User: The target is a MYND-type domain-containing protein from Auriculariales sp. MPI-PUGE-AT-0066, and the starting design is a 74-residue minibinder.

Target: MSLSSRPDTMLFTLIEQFEELYMCGGPSCLRRAEELEKPLRKCQRCRLLRYCSTDCQLEGWNWQQSPHKITCKMIPRFTAILGNVNETHGHIDNVSERIYRAVEDAGVSWHDGDLVATALSKLIFLREAIERT

Starting design: MTKEEEEEFEKAKEELYEILEEKSGDLKKDIKNAQKLFDDLMKVASKAAAKFGTGFKVKLMKVAFEYFIERFAK

Backbone model:
């Protein structure tokens, strides 16, 4: 089986990076909590994306280029897997392999994982592009 | 990867680098330019991955993002 057919576990790194950014998921906003004078509120469905306002949440939900409404329901399955893997206290010599096995054992779609990874990557890329240029 | 995959991967990688070199200098003032750049990169990666599946696309985008950070981060 070629390496290109094996799913990439980068999604879980992206989830952790996204959490660390602590930024509004509105595609016209993307401001971090430290840049704002008000707290960010988590989406109640996915519990990963955060927003500074209802307007930003609605914009993200219907964002033509990468609408959150498509990926929102998928995210909790992956964050639960990540949480369970991180709470295992045995020898963790290959975290990526443990995550791969956990996804396979749970029967979660890697296609859904690709959609979530694409959405998170775009938001992270957009924030990094603005901040670093 | 097979030799065919490696050849296509390298070809696509060079296209992604060319797009990044051409367009990354225009990002600092407008989120919409960054969105367009991402979409242009994704279009190249998706076209190249048509025969090889989603993992091929993900690896290409990963390489493109790493190149962007290396070349244009401060």
């Amino acid at each position: 089986m070629s390496l290109s057919s094996r799913p990439d576990t980068m999604l879980f790194t992206l989830i952790e990076q996204f959490e660390e950014l602590y930024m509004c998921g509105g595609p016209s906003c993307l401001r971090r909590a430290e840049e704002l004078e008000k707290p960010l509120r988590k989406c109640q469905r996915c519990r990963l994306l955060r927003y500074c306002s209802t307007d930003c949440q609605l914009e993200g939900w219907n964002w033509q280029q990468s609408p959150h409404k498509i990926t929102c329901k998928m995210i909790p399955r992956f964050t639960a897997i990540l949480g369970n893997v991180n709470e295992t206290h045995g020898h963790i010599d290959n975290v990526s392999e443990r995550i791969y096995r956990a996804v396979e054992d749970a029967g979660v779609s890697w296609h859904d994982g690709d959609l979530v990874a694409t959405a998170l990557s775009k938001l992270i890329f957009l924030r990094e592009a603005i901040e670093r240029t | 990867m097979t030799k065919e995959e490696e050849e296509e991967f390298e070809k696509a990688k060079e296209e992604l680098y060319e797009i990044l070199e051409e367009k990354s200098g225009d990002l600092k003032k407008d989120i919409k330019n960054a969105q367009k750049l991402f979409d242009d990169l994704m279009k190249v990666a998706s076209k190249a991955a048509a025969k090889f599946g989603t993992g091929f696309k993900v690896k290409l985008m990963k390489v493109a993002f790493e190149y962007f950070i290396e070349r244009f981060a401060k």

How does the binder sit?

Advisor: It rests mainly on its second and third helices. Binder L37, F38, L41, F65 and F68 gather around target F125, while binder D39 and K57 form salt bridges with target K122 and D114, respectively. All structures and outcomes here are computed predictions, plausible but untested by experiment.

User: Call the best design so far the parent. What do I31->D, L37->S and K59->R do to it?

Advisor: They are predicted to impair binding. In helix 2, I31 lies against target L126 and I130, and L37 against target F125. Polar replacements probably suit these greasy surfaces poorly, but the design has no reliable placement to inspect.

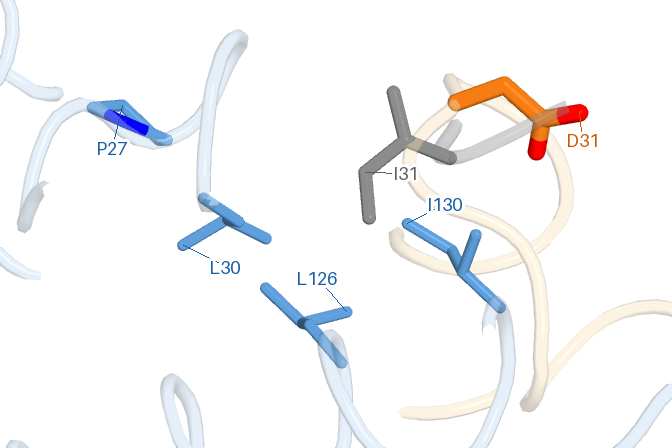
I31->D overlaid on the parent's pose, with the old side chain gray, the new one orange, and target residues, including L126 and I130, blue. Dashes in these pictures mark polar contacts in a single prediction; some don't hold up in repeat predictions, and the text doesn't count them.

User: What about F38->A alone?

Advisor: This design scores far above the start and becomes the parent. The helix 2 phenylalanine touches target S121, K122 and F125, whereas alanine keeps only F125. The binder shifts, giving up some contacts while its I31 reaches target S28 and its Q35 hydrogen-bonds to the backbone of target P27. Removing bulk seems to let the helix settle better.

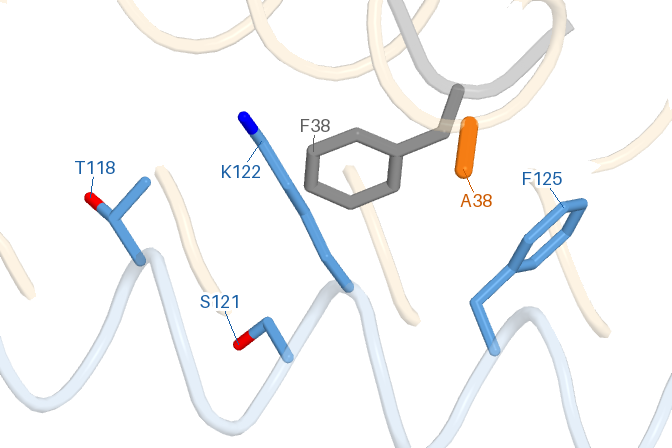
F38->A beside target S121, K122 and F125.

User: And A38->Y?

Advisor: Tyrosine makes a much poorer predicted binder. It hydrogen-bonds to target S121 and touches K122 and F125, but the binder moves and loses its new contacts with target P27 and S28. That supports the idea that a large ring here props the helix out of position.

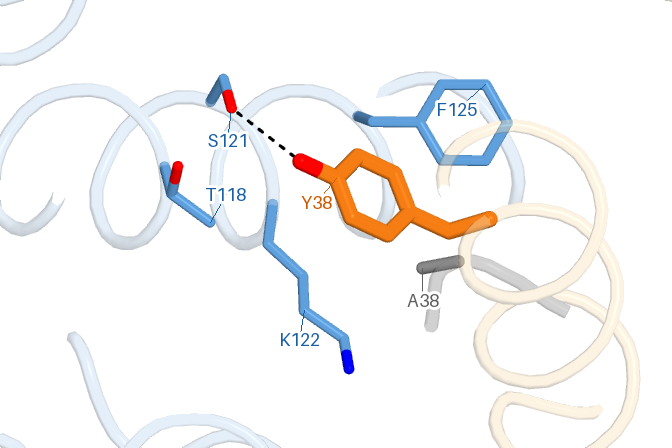
A38->Y with target S121, K122 and F125.

User: How do A38->S, L41->F and K57->M fare together?

Advisor: They score far below the parent. A38 and L41 normally cover target F125, and K57 pairs with target D114, a salt bridge methionine cannot make. With the new arrangement uncertain, no single substitution can be blamed.

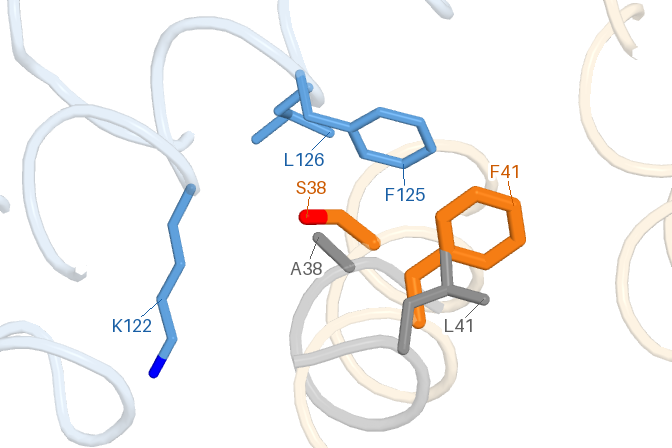
A38->S and L41->F near target K122, F125 and L126.

User: What happens with G55->N, F65->I and K74->Q?

Advisor: They are predicted to improve binding greatly, and all are carried forward. In helix 3, G55 only grazes the target, but asparagine hydrogen-bonds to the backbone of target M10. I65 keeps target F125 and releases E128, while terminal Q74 makes no lasting contact. Binder L20 and L37 also come against F125. Either the new bond or the repacking could account for the gain.

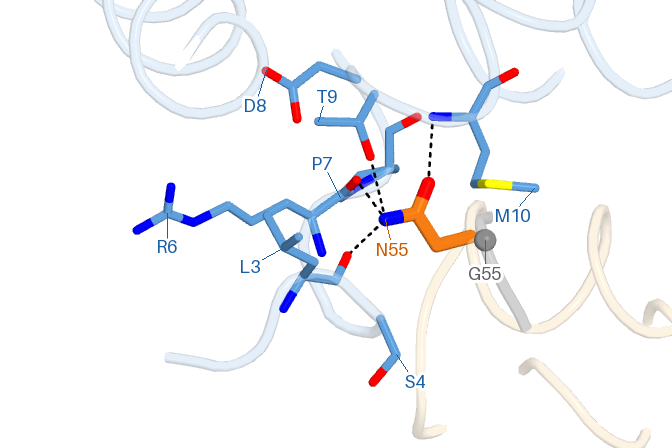
G55->N beside target D8, T9 and M10.

User: On that parent, what about Q35->E, A38->Y and I69->Y?

Advisor: The result is a poorer predicted binder. Q35, in helix 2, hydrogen-bonds with target P27, S28, W63 and Q65. Glutamate keeps only the W63 bond among these, though it adds a salt bridge to target K122. Y38 again accompanies a shifted pose, while Y69 touches target E128 as isoleucine does, so the helix 2 substitutions are the likelier cause.

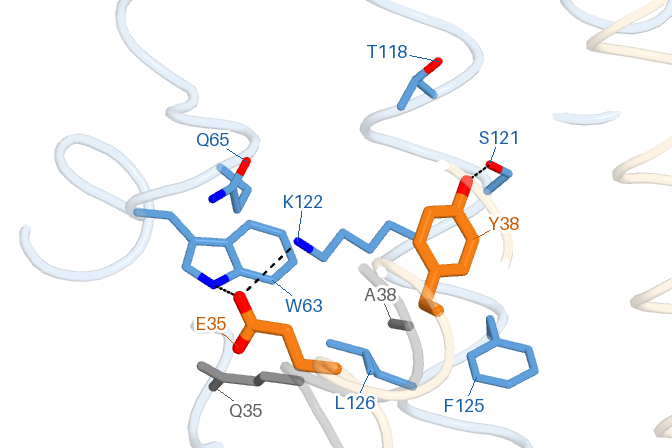
Q35->E and A38->Y with target W63, S121 and K122.

User: And I31->Q, Q35->A and M42->H?

Advisor: This design falls far below the parent in score, and its position on the target is unresolved. Alanine cannot supply Q35's side-chain hydrogen bonds. The other substitutions put polar groups where I31 meets target I130 and M42 meets target T118 and K122, plausibly loosening helix 2 along its length.

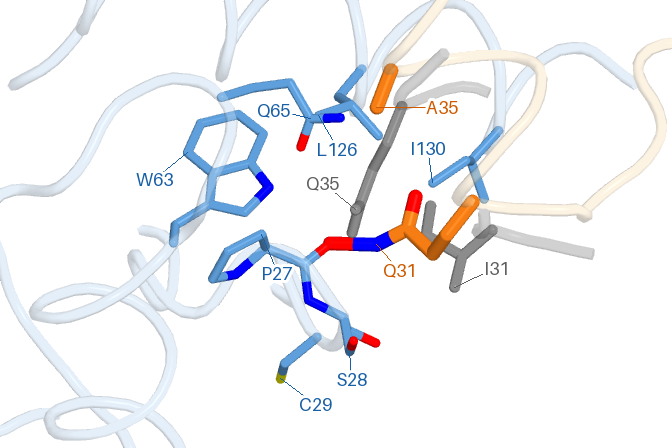
Q35->A and I31->Q near target P27, S28, W63 and I130.

User: What do A34->L, T54->H and F68->G do?

Advisor: They are predicted to impair binding severely. L34 gains packing on target L126 and A129. H54 spreads over target P7, L11 and W110 but lacks threonine's hydrogen bond to target D114. Glycine removes the helix 3 ring that covers target F125, E128, A129 and R132. These losses may outweigh the added packing, and glycine can also destabilize a helix.

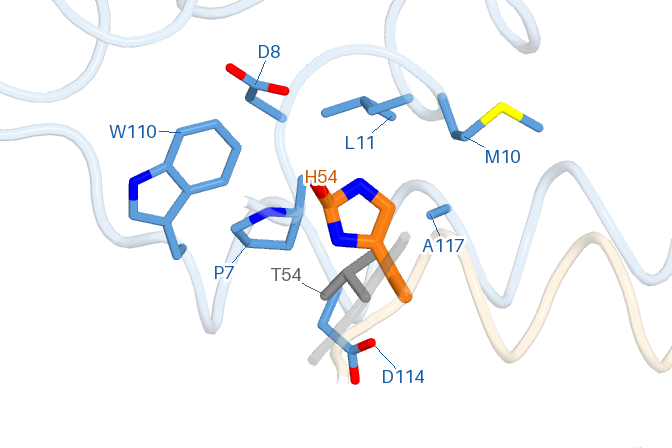
T54->H among target P7, L11, W110 and D114.

User: How about V58->W by itself?

Advisor: It scores far below the parent. Valine, in helix 3, touches target M10; tryptophan also reaches target D8, L14, A117, T118 and S121 and hydrogen-bonds to D114. Meanwhile, binder T54 loses its bond to D114, and binder L20 and A38 leave target F125 and L126, respectively. In this parent, fitting the ring in may cost more than it returns.

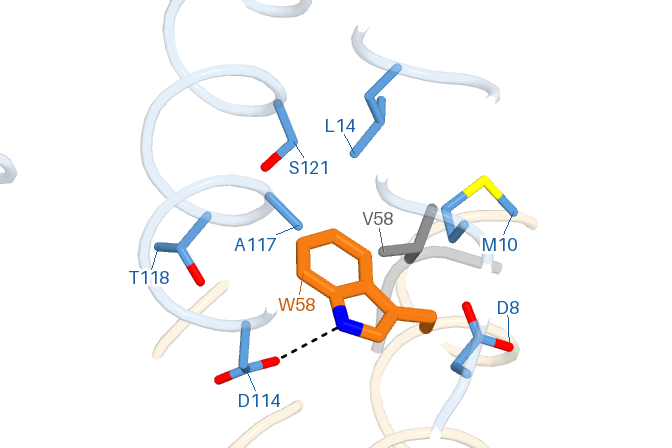
V58->W with target M10, L14, D114 and S121.

User: And K57->N?

Advisor: That gives a much poorer predicted binder. Asparagine keeps this helix 3 position's hydrogen bond to target T118 but loses the salt bridge to target D114. Since it is the only substitution, lysine's charge and reach appear important.

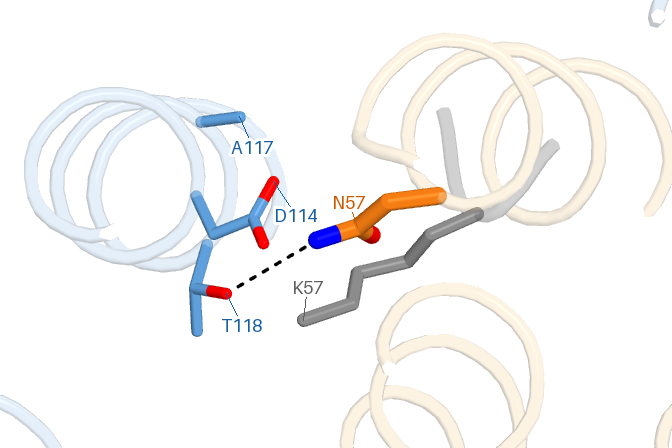
K57->N beside target D114 and T118.

User: What comes of Q35->E, T54->S and A73->P?

Advisor: Together they score below the parent. S54 preserves the bond to target D114, and P73, like alanine, only brushes target R132. E35, however, loses the bonds to target P27, S28 and W63 and sits near the negatively charged target E59. Lost bonds and repulsion are the likeliest explanation.

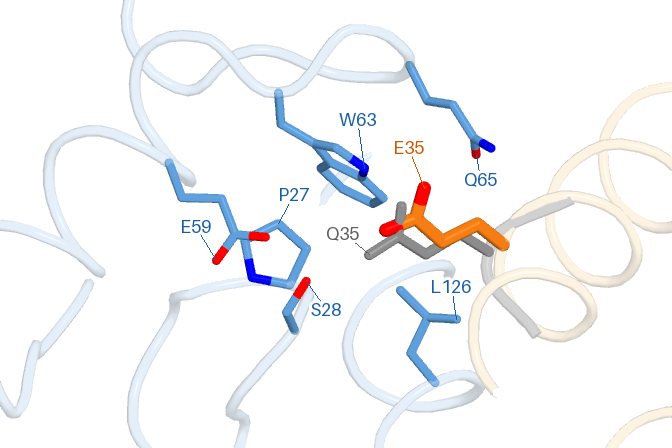
Q35->E near target P27, S28, E59 and W63.

User: What about L27->N, A38->K and F56->Y?

Advisor: They are predicted to impair binding sharply, and no dependable pose emerges. L27 and F56 have little contact with the target in the parent, whereas A38 fits against target K122, F125 and L126. Lysine there could crowd the site and repel K122.

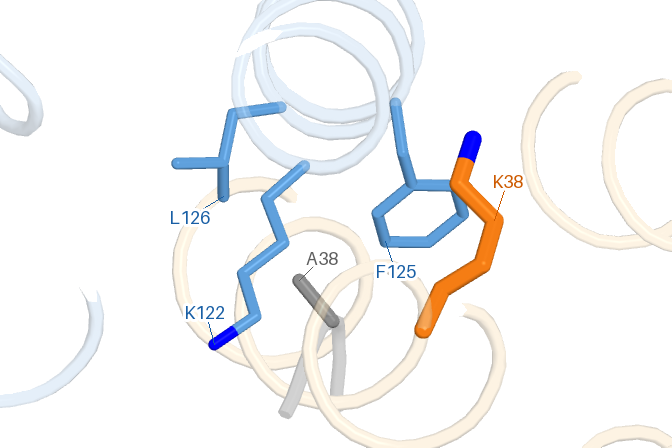
A38->K overlaid on the parent's pose, with target K122, F125 and L126.

User: And T54->S, N55->G and I65->F?

Advisor: This is a far poorer predicted binder, with no trustworthy placement. It removes the asparagine that bonds to target M10 and restores the larger ring beside target F125. That fits positions 55 and 65 contributing to the earlier gain, without separating them from each other or from S54.

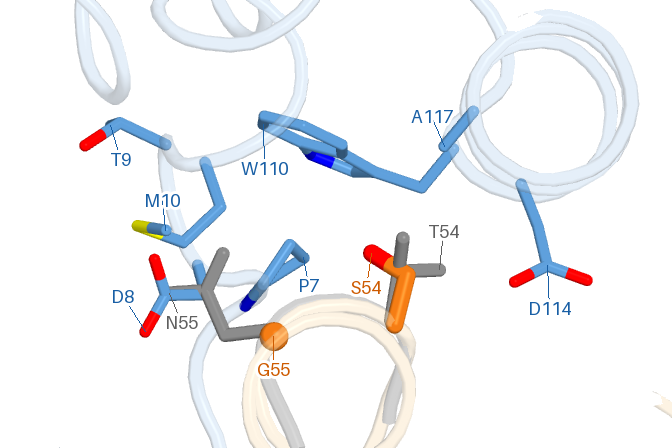
N55->G and T54->S near target D8, M10 and D114.

User: How do K32->R, N55->D and A73->V compare?

Advisor: They score far below the parent. Position 32 stays clear of the target, and V73 adds packing on target R132. D55 still bonds to the backbone of target M10 but brings a negative charge close to target D8. Repulsion may make an acid unsuitable even though its shape fits.

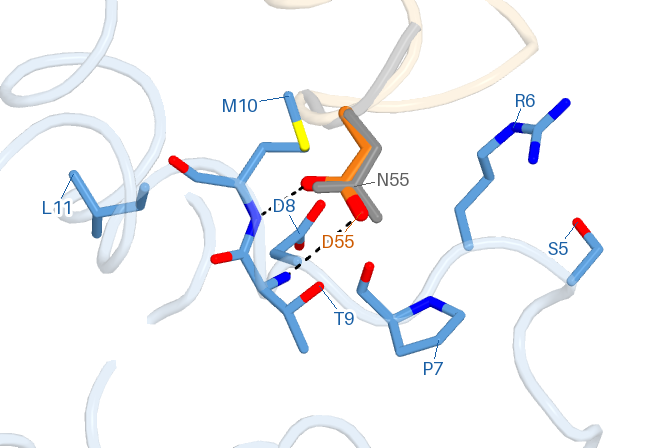
N55->D beside target D8, T9 and M10.

User: What does K59->A do?

Advisor: It scores about level with the parent, which stays in place. Lysine only skims target M10, while alanine rests on target L3 and M10. The added contacts bring no clear benefit, so this helix 3 lysine seems dispensable.

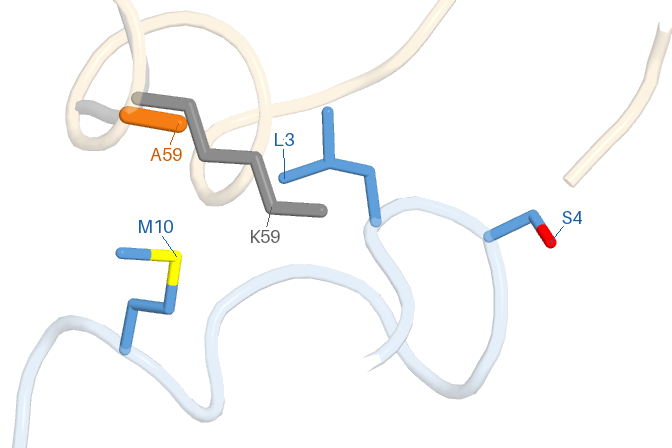
K59->A with target L3, S4 and M10.

User: And K29->W, D39->E and L41->P?

Advisor: These make a much poorer predicted binder whose pose is uncertain. K29 has no stable target contact, but D39 pairs with target K122 and L41 lies on target F125. Glutamate keeps the charge, whereas proline tends to break helices, making P41 in helix 2 the main suspect.

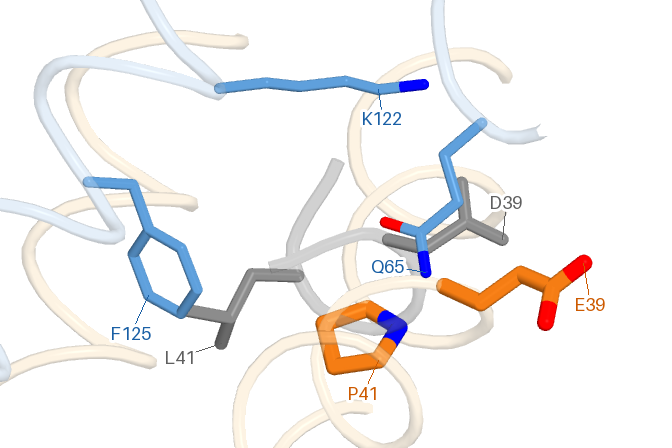
D39->E and L41->P near target Q65, K122 and F125.

User: What about V58->W, I69->Y and A73->P?

Advisor: The combination is predicted to improve binding and becomes the parent. W58 makes the same broad contacts as it does alone, with the same losses. Now, though, binder T54 bonds to the backbone of target D8, Y69 reaches target R132 as well as E128, and binder Q74 bonds to target E131. P73 still hardly meets the target. Each substitution also appears in a lower-scoring design, so their value seems to depend on context; the contacts do not fully explain the reversal.

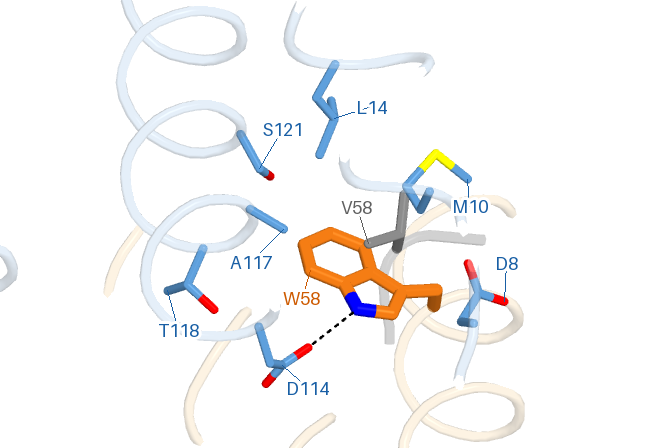
V58->W among target D8, M10, L14, D114 and S121.

User: Which design is best overall, and what does this target want?

Advisor: The best carries F38->A, G55->N, V58->W, F65->I, I69->Y, A73->P and K74->Q. It scores far above the start, and its interface is predicted with confidence.

Final design: MTKEEEEEFEKAKEELYEILEEKSGDLKKDIKNAQKLADDLMKVASKAAAKFGTNFKWKLMKVAIEYFYERFPQ

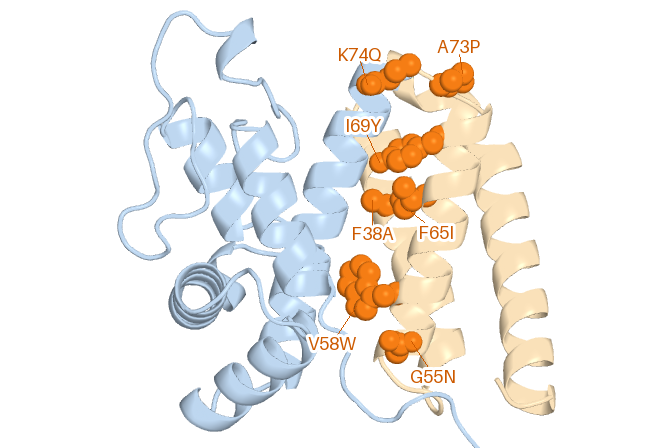
The final complex, with the target pale blue, the binder pale orange and side chains that differ from the start as orange spheres.

The predictions favor a hydrophobic cradle for target F125, built from binder L37, L41, I65 and F68, with a small alanine at 38. Binder I31 and M42 extend the packing along helix 2.

Around that core, they favor specific polar partners: glutamine at 35 for target P27, S28 and W63, aspartate at 39 for target K122, neutral asparagine at 55 beside target D8, and lysine at 57 for target D114. Tryptophan at 58 is favored only in the company of Y69 and P73. The evidence is cleanest for A38 and K57, which single substitutions isolate.

They disfavor aromatic bulk at 38 and loss of the charge at 57. Less directly, they argue against acids at 35 and 55, polar replacements in the hydrophobic patch, and proline or glycine in place of the helical residues that hold target F125.